Redesigning a minibinder against chorismate mutase

The target was chorismate mutase from Burkholderiales: MSTIPKAQHCTTMAEVRQHIDALDECIVALVAERSDYMTQAARIKQRADQIVDLERVEFIVARVKAQAARLGAPPEILEATYRAMIDASIVYEQRTFDKIHAAQNQAGVSA

The starting binder was this 82-residue design: SLEEKLEDHAKRFKKKLRKAGLDEFADELDEALENEDEVEAFADRIEKRAEKKGLDNAKFLKYYFLALHKVLKKVKKEKAAA

Computed backbone of the complex, before any changes:
């Protein structure tokens, strides 16, 4: 049975900011790992028109909102955050797809 | 519903286009989505205009429009089958 972490009670803004800064380090690490899967998605996908998948976007957003509700967190924070992160991730994935595709074409033409 | 999701994504895409300074494409979006013969040309014009403005997300904008069109086609198929 997993325990959901609870915020420590703070009495100063310095304490709040210290805890938020520590959480942000964890969030960055997780988002970095998530972006590495975007690199792999770019390698695996065969066509550029497979990258923007609006049904998949809605599935992800619905799932994170439901998780936020179960944790007692504001779902609107998760929705706004994930839609922005997914948009940026798609831009990154498309650029990565183009680099991989261009490198494969150049290697195949050299002679 | 799929139709509600289409409407939400179209609204969000219009905001993205206006934020990018591509207001004319936002104004024309609903008509462009219905014009099957011009879908690819409209998508290409989005990409080219975004590139001319120096935006780093030109392909994202192009393929978002094409993804909207795919969803619209699915909505039309569902209505025709009902």
């Amino acid at each position: 049975m997993s325990t959901i972490p609870k915020a420590q009670h703070c009495t100063t803004m310095a304490e709040v900011r210290q805890h938020i800064d520590a959480l942000d380090e964890c969030i960055v690490a997780l988002v970095a790992e998530r972006s590495d899967y975007m690199t792999q998605a770019a390698r695996i996908k065969q066509r550029a028109d497979q990258i923007v998948d609006l049904e998949r976007v809605e599935f992800i957003v619905a799932r994170v909102k439901a998780q936020a509700a179960r944790l007692g967190a504001p779902p609107e924070i998760l929705e706004a955050t994930y839609r922005a992160m997914i948009d940026a991730s798609i831009v990154y994935e498309q650029r990565t797809f183009d680099k991989i595709h261009a490198a494969q074409n150049q290697a195949g033409v050299s002679a | 519903s799929l139709e509600e999701k289409l409407e939400d994504h179209a609204k969000r895409f219009k905001k993205k286009l206006r934020k990018a300074g591509l207001d004319e494409f936002a104004d024309e979006l609903d008509e462009a989505l219905e014009n099957e013969d011009e879908v690819e040309a409209f998508a290409d014009r989005i990409e080219k205009r975004a590139e001319k403005k120096g935006l780093d997300n030109a392909k994202f904008l192009k393929y978002y429009f094409l993804a909207l069109h795919k969803v619209l086609k699915k909505v039309k198929k569902e209505k025709a089958a009902a």

Every structure and binding outcome here was predicted by computer, and none was measured.

The first variant carried two swaps, R12E and D56E. The binder's Arg12, in helix 1, formed a salt bridge with target Glu79 and lay against Arg83, while its loop residue Asp56 paired with target Arg95. With both swaps, predicted binding came out weaker than for the parent sequence, the best design so far. No reliable bound structure emerged, though a glutamate facing Glu79 may have been repelled.

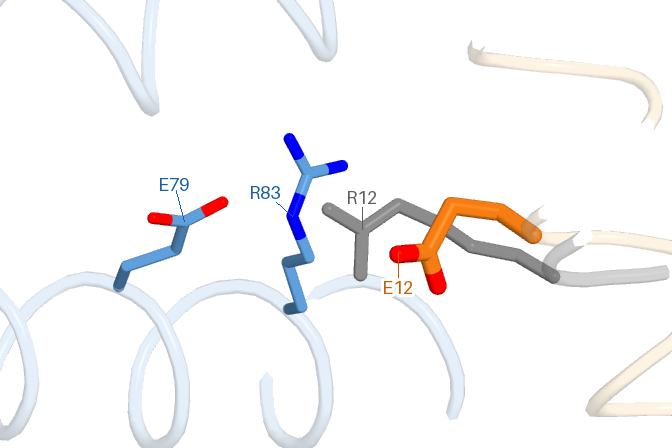
R12E near target Glu79 and Arg83, with the old side chain gray, the new one orange and target residues blue. Only one of the repeated predictions is pictured each time, with dashes for its possible hydrogen bonds; a bond that most other predictions lack is treated as absent in the text.

Next came F60L and A67W, in helix 4. Phe60 rested on target Asp87, Ile90 and Val91, and Ala67 on Val52 and Leu54. Honestly, in the prediction this mutant looked like a large step backward. Its placement was uncertain. Leucine may have underfilled one site, or tryptophan overcrowded the other.

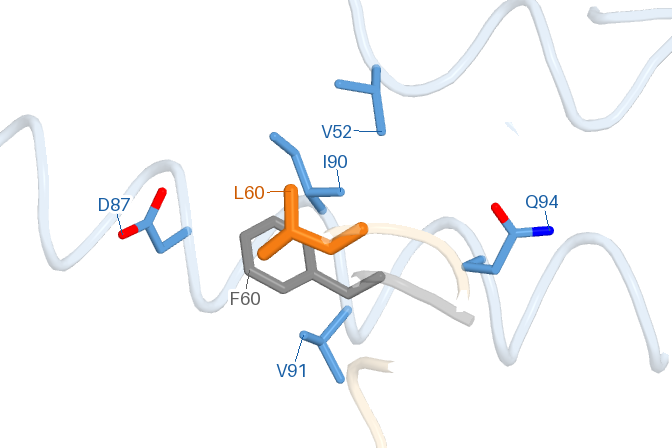
F60L with target Val52, Asp87, Ile90, Val91 and Gln94.

D56E was then paired with K70R. Asp56 bridged to target Arg95, and Lys70, in helix 4, held target Asp49 by both side chain and backbone. Predicted affinity, with the parent sequence as reference, decreased. There was no dependable structure to inspect, but both charges were preserved, suggesting that side-chain length or shape mattered.

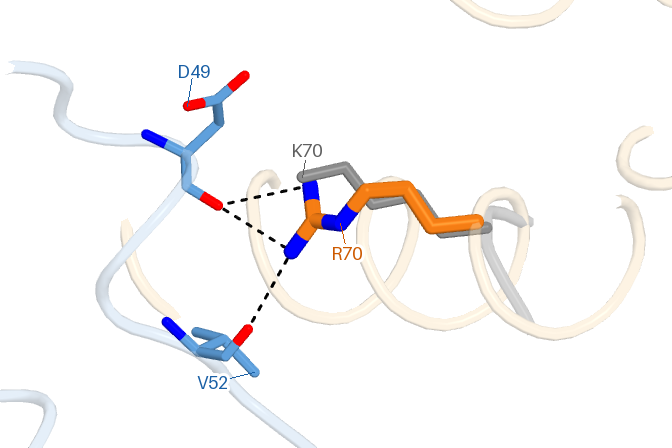
K70R beside target Asp49 and Val52.

Y63S replaced a helix 4 tyrosine that lay against target Ala48 and Asp49. The model's verdict was impaired binding. The serine variant could not be placed reliably, but losing the ring's broad packing surface was the likely cost.

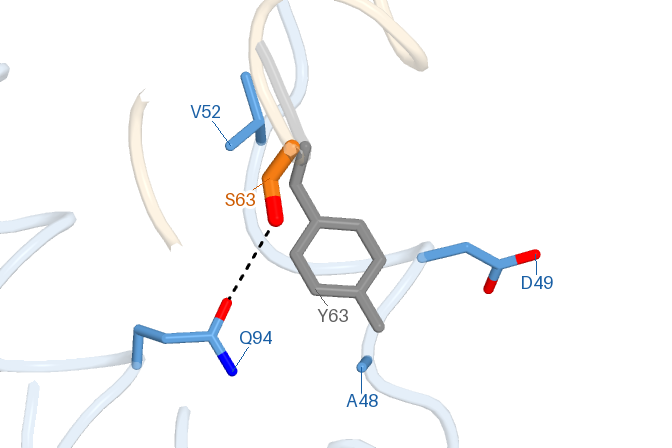
Y63S with target Ala48, Asp49, Val52 and Gln94.

K15E reversed a helix 1 charge that had no consistent partner on the target. Relative to the parent sequence, it did not appreciably alter the predicted association. Glu15 found no partner either, which probably explained the indifference. The starting design remained the parent.

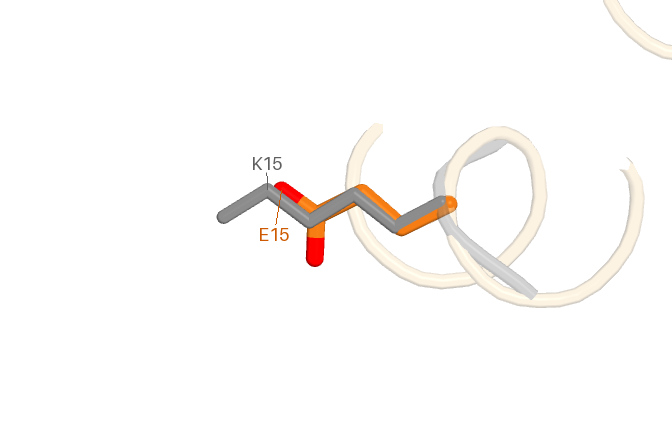
K15E, with no target residue close enough to draw.

Two more changes were made to helix 1, H9Q and A10K. His9 touched target Leu54 and Glu58, hydrogen-bonding to the latter, while Ala10 made no lasting contact. The predicted outcome for binding was an improvement, and both swaps were kept. Gln9 retained the Leu54 contact and the hydrogen bond, Lys10 stayed off the target, and the binder's Lys5 and Val71 lost their contacts. None of this clearly explained the gain or singled out either swap.

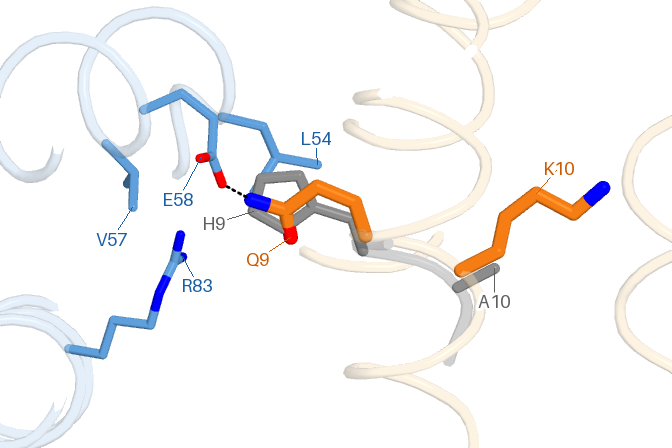
H9Q and A10K with target Leu54, Val57, Glu58 and Arg83.

K5T changed the helix 1 lysine that had just lost touch with target Glu58. With this swap, modelled binding came out stronger than for the parent sequence, and it was carried forward. Thr5 nestled against Glu58, binder Leu2 reached target Glu55, and binder Asp8 gained a salt bridge to target Arg83. A compact side chain perhaps let this end of the helix settle closer.

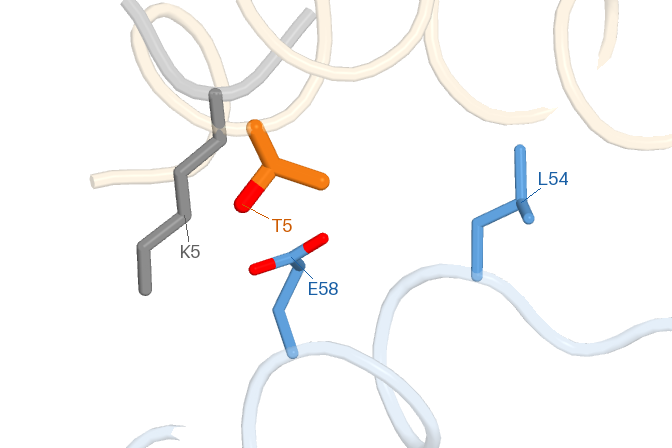
K5T near target Leu54 and Glu58.

Then came K16H with L68F. Lys16, in helix 1, formed a salt bridge with target Asp87, and Leu68, in helix 4, touched target Leu54. Frankly, the modelled mutant looked like a major setback. His16 offered Asp87 only a hydrogen bond, Phe68 still met Leu54, and the binder's Asp8 and Arg12 lost their salt bridges. Losing the charge at position 16 was a plausible cause, though the bulkier Phe68 may have contributed.

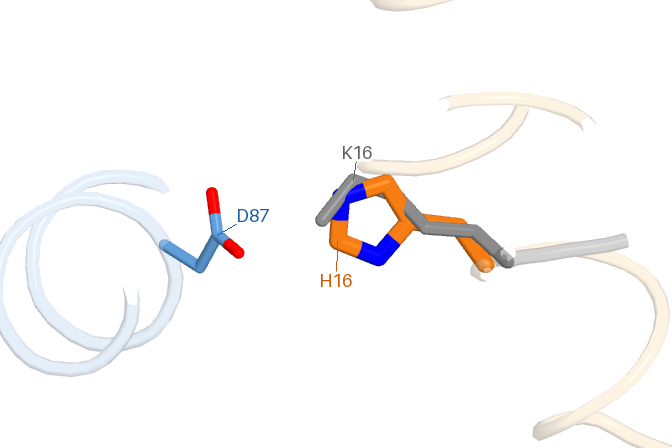
K16H beside target Asp87.

Another variant combined T5Y, at the contact with target Glu58, and K70R, at the contact with target Asp49. Against the parent sequence, computed affinity fell sharply. Tyr5 kept Glu58 and hydrogen-bonded to the backbone of target Leu54, but binder Leu2 and Asp8 lost their partners. Arg70 only grazed target Asp49 and Val52. Apparently a new hydrogen bond could not repay those losses.

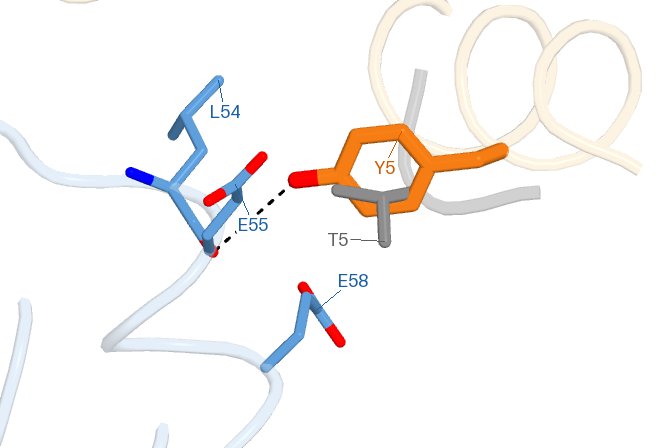
T5Y with target Leu54, Glu55 and Glu58.

D56W and K74N involved two salt bridges, from the loop's Asp56 to target Arg95 and from Lys74, in helix 4, to target Glu55. The model reported severely impaired binding. Trp56 leaned on target Val91 instead, and Asn74 made just a hydrogen bond to Glu55. Neutral contacts seemed poor substitutes for the charge pairs.

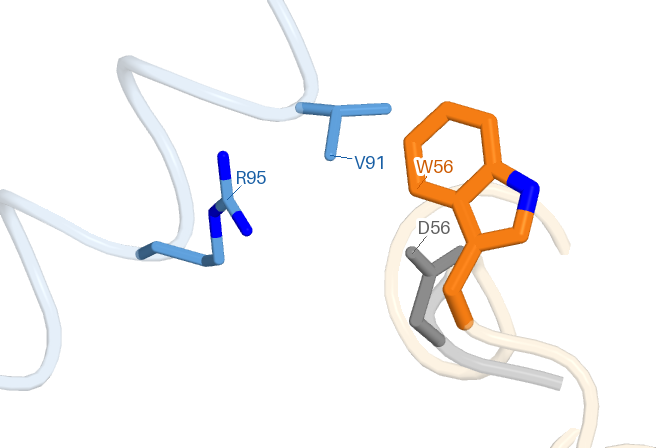
D56W near target Val91 and Arg95.

T5H was tried with Y64W. Thr5 sat against target Glu58, and Tyr64, in helix 4, covered target Val52 and Leu54. Relative to the parent sequence, the pair greatly weakened the predicted association. His5 shifted to Leu54 and Trp64 kept both partners, but binder Leu2, Asp8 and Leu68 lost contacts. Either larger ring might have pushed its neighbors away.

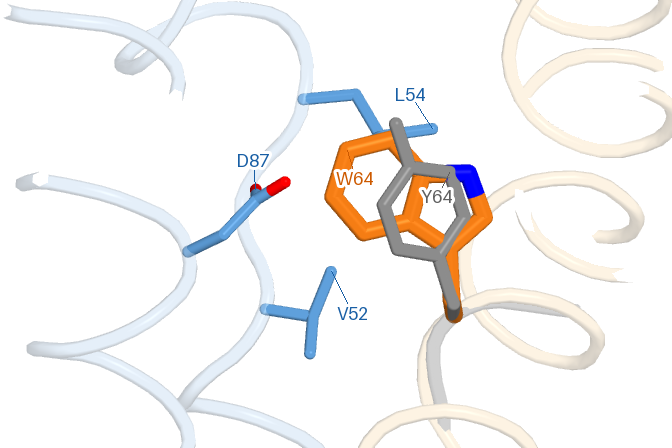
Y64W with target Val52, Leu54 and Asp87.

The binder next received D8T and D37G. Asp8, in helix 1, paired with target Arg83 but also sat near the negatively charged Glu58. Asp37, in a loop, had no regular target contact. The computed result was better binding, and this became the parent sequence. Thr8 only brushed Glu58 and Arg83, and Gly37 stayed clear. Binder Gln9 now packed against Glu58, while Arg12 lost its bridge to target Glu79. Relief of repulsion may have outweighed the lost salt bridges, although a more flexible loop could also have helped.

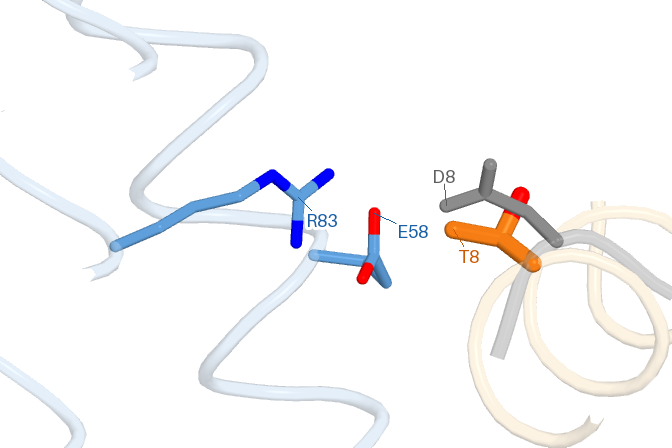
D8T near target Glu58 and Arg83.

T5H then appeared alone, again replacing the threonine against target Glu58. With histidine there, predicted binding came out far weaker than for the parent sequence. His5 hardly reached Glu58, binder Leu2 and Gln9 lost packing contacts, and even Asp56 lost its bridge to target Arg95. Isolated this way, the swap suggested that position 5 had little room for a ring.

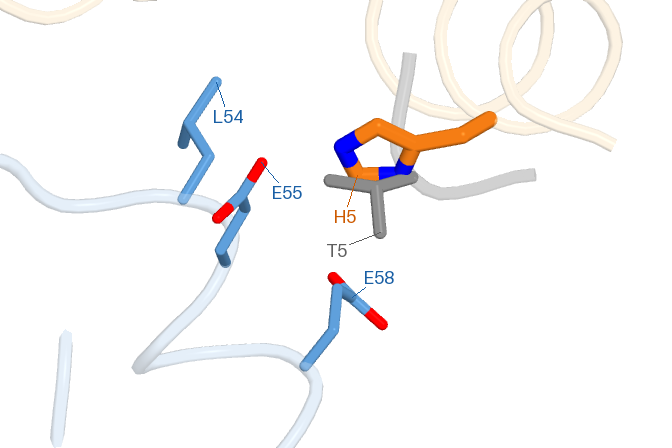
T5H with target Leu54, Glu55 and Glu58.

D56S came with K59L. Asp56 paired with target Arg95, while Lys59, in helix 4, lay along target Gln94 and bridged to Asp98. In all honesty, this mutant looked like a step backward in the model. Ser56 managed a hydrogen bond to Arg95, and Leu59 scarcely met either of the lysine's partners. The loss of complementary charges was the likely reason.

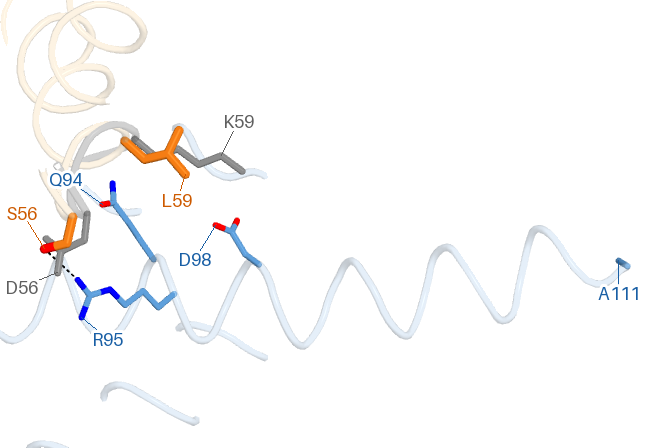
K59L and D56S with target Gln94, Arg95, Asp98 and Ala111.

Y63Q and Y64M replaced the adjacent tyrosines, the first on target Ala48 and Asp49, the second on Val52 and Leu54. Expected affinity, judged against the parent sequence, decreased. Gln63 kept only Ala48 and Met64 only Leu54, although binder Val71 also reached Leu54. Slim, flexible side chains probably covered this surface less well than rings.

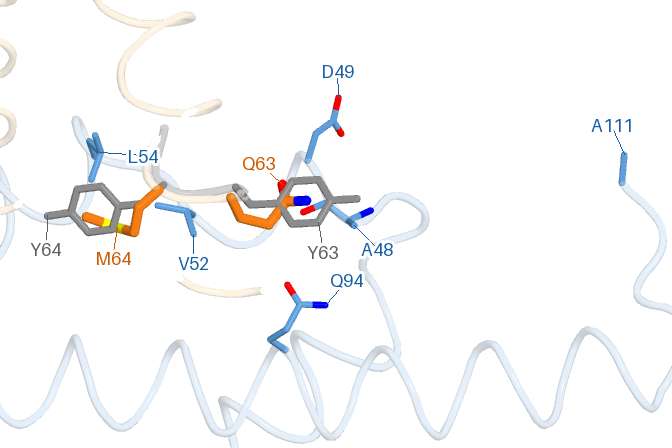
Y63Q and Y64M with target Ala48, Asp49, Val52, Leu54, Gln94 and Ala111.

K16F, a single swap, replaced the lysine paired with target Asp87. The model's answer was greatly impaired binding. Phe16 rested against Asp87, binder Arg12 took over the salt bridge, and Gln9 lost its packing against target Glu58. Like the histidine variant, this pointed to a need for positive charge at position 16 itself.

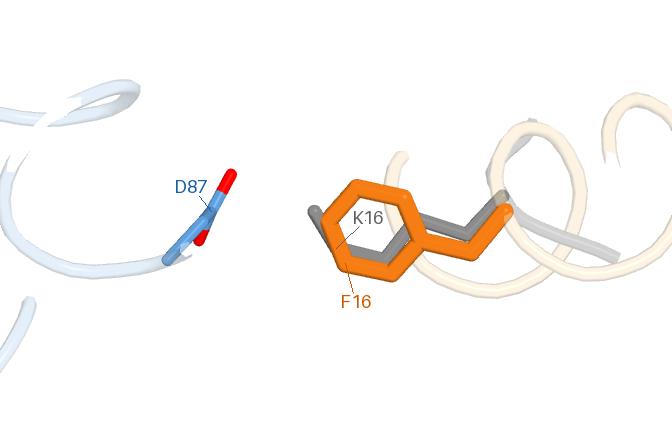
K16F beside target Asp87.

R12L was combined with K59R. Arg12 lay against target Arg83 despite their like charges, and Lys59 engaged target Gln94 and Asp98. Relative to the parent sequence, the swaps left the predicted association about the same, and they were not kept. Leu12 still touched Arg83, and Arg59 preserved the lysine's contacts, salt bridge included. In this parent, position 12 seemed to need no positive charge.

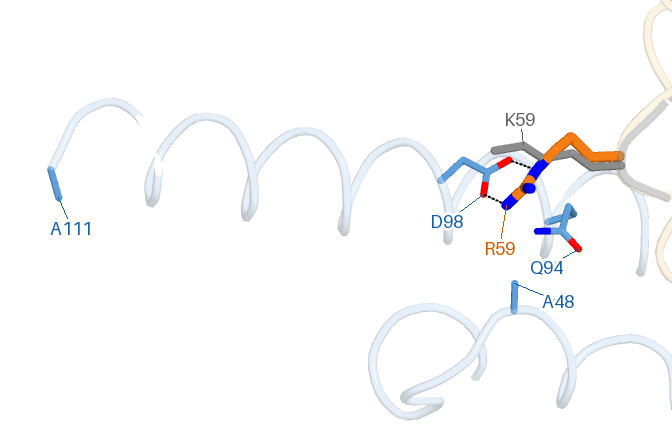
K59R with target Ala48, Gln94, Asp98 and Ala111.

The best design overall, predicted to bind far better than the start, carried K5T, D8T, H9Q, A10K and D37G: SLEETLETQKKRFKKKLRKAGLDEFADELDEALENEGEVEAFADRIEKRAEKKGLDNAKFLKYYFLALHKVLKKVKKEKAAA

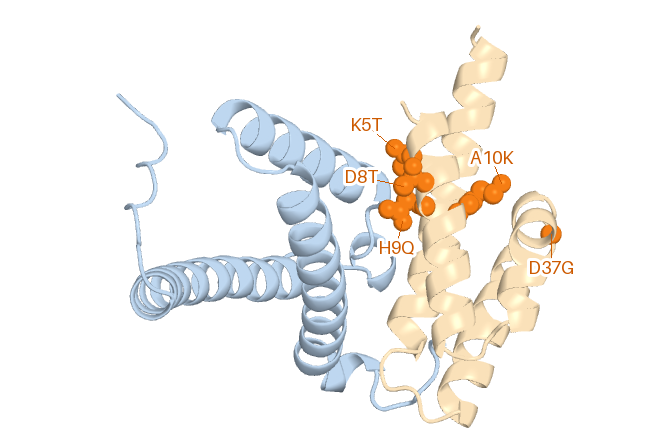
The whole final complex, with the target pale blue, the binder pale orange and the changed side chains as orange spheres.

So what did this target want from a binder? The predictions favored keeping the packing face of helix 4, with Tyr64, a small Ala67 and Leu68 around the target's Val52 and Leu54 patch, Phe60 on target Ile90 and Val91, and Tyr63 on target Ala48 and Asp49. Around that face they favored matched charges: binder Lys16, Lys70 and Lys74 opposite target Asp87, Asp49 and Glu55, lysine or arginine at position 59 opposite Asp98, and binder Asp56 opposite Arg95. Many of these were changed only in pairs, so the evidence was cleanest for Lys16 and Tyr63.

Near target Glu58, the predictions preferred modest, neutral, polar side chains on helix 1, namely Thr5, Thr8 and Gln9. They argued against rings at position 5, extra bulk around target Leu54, removing the aromatic residues of helix 4, and trading those matched charges for neutral side chains.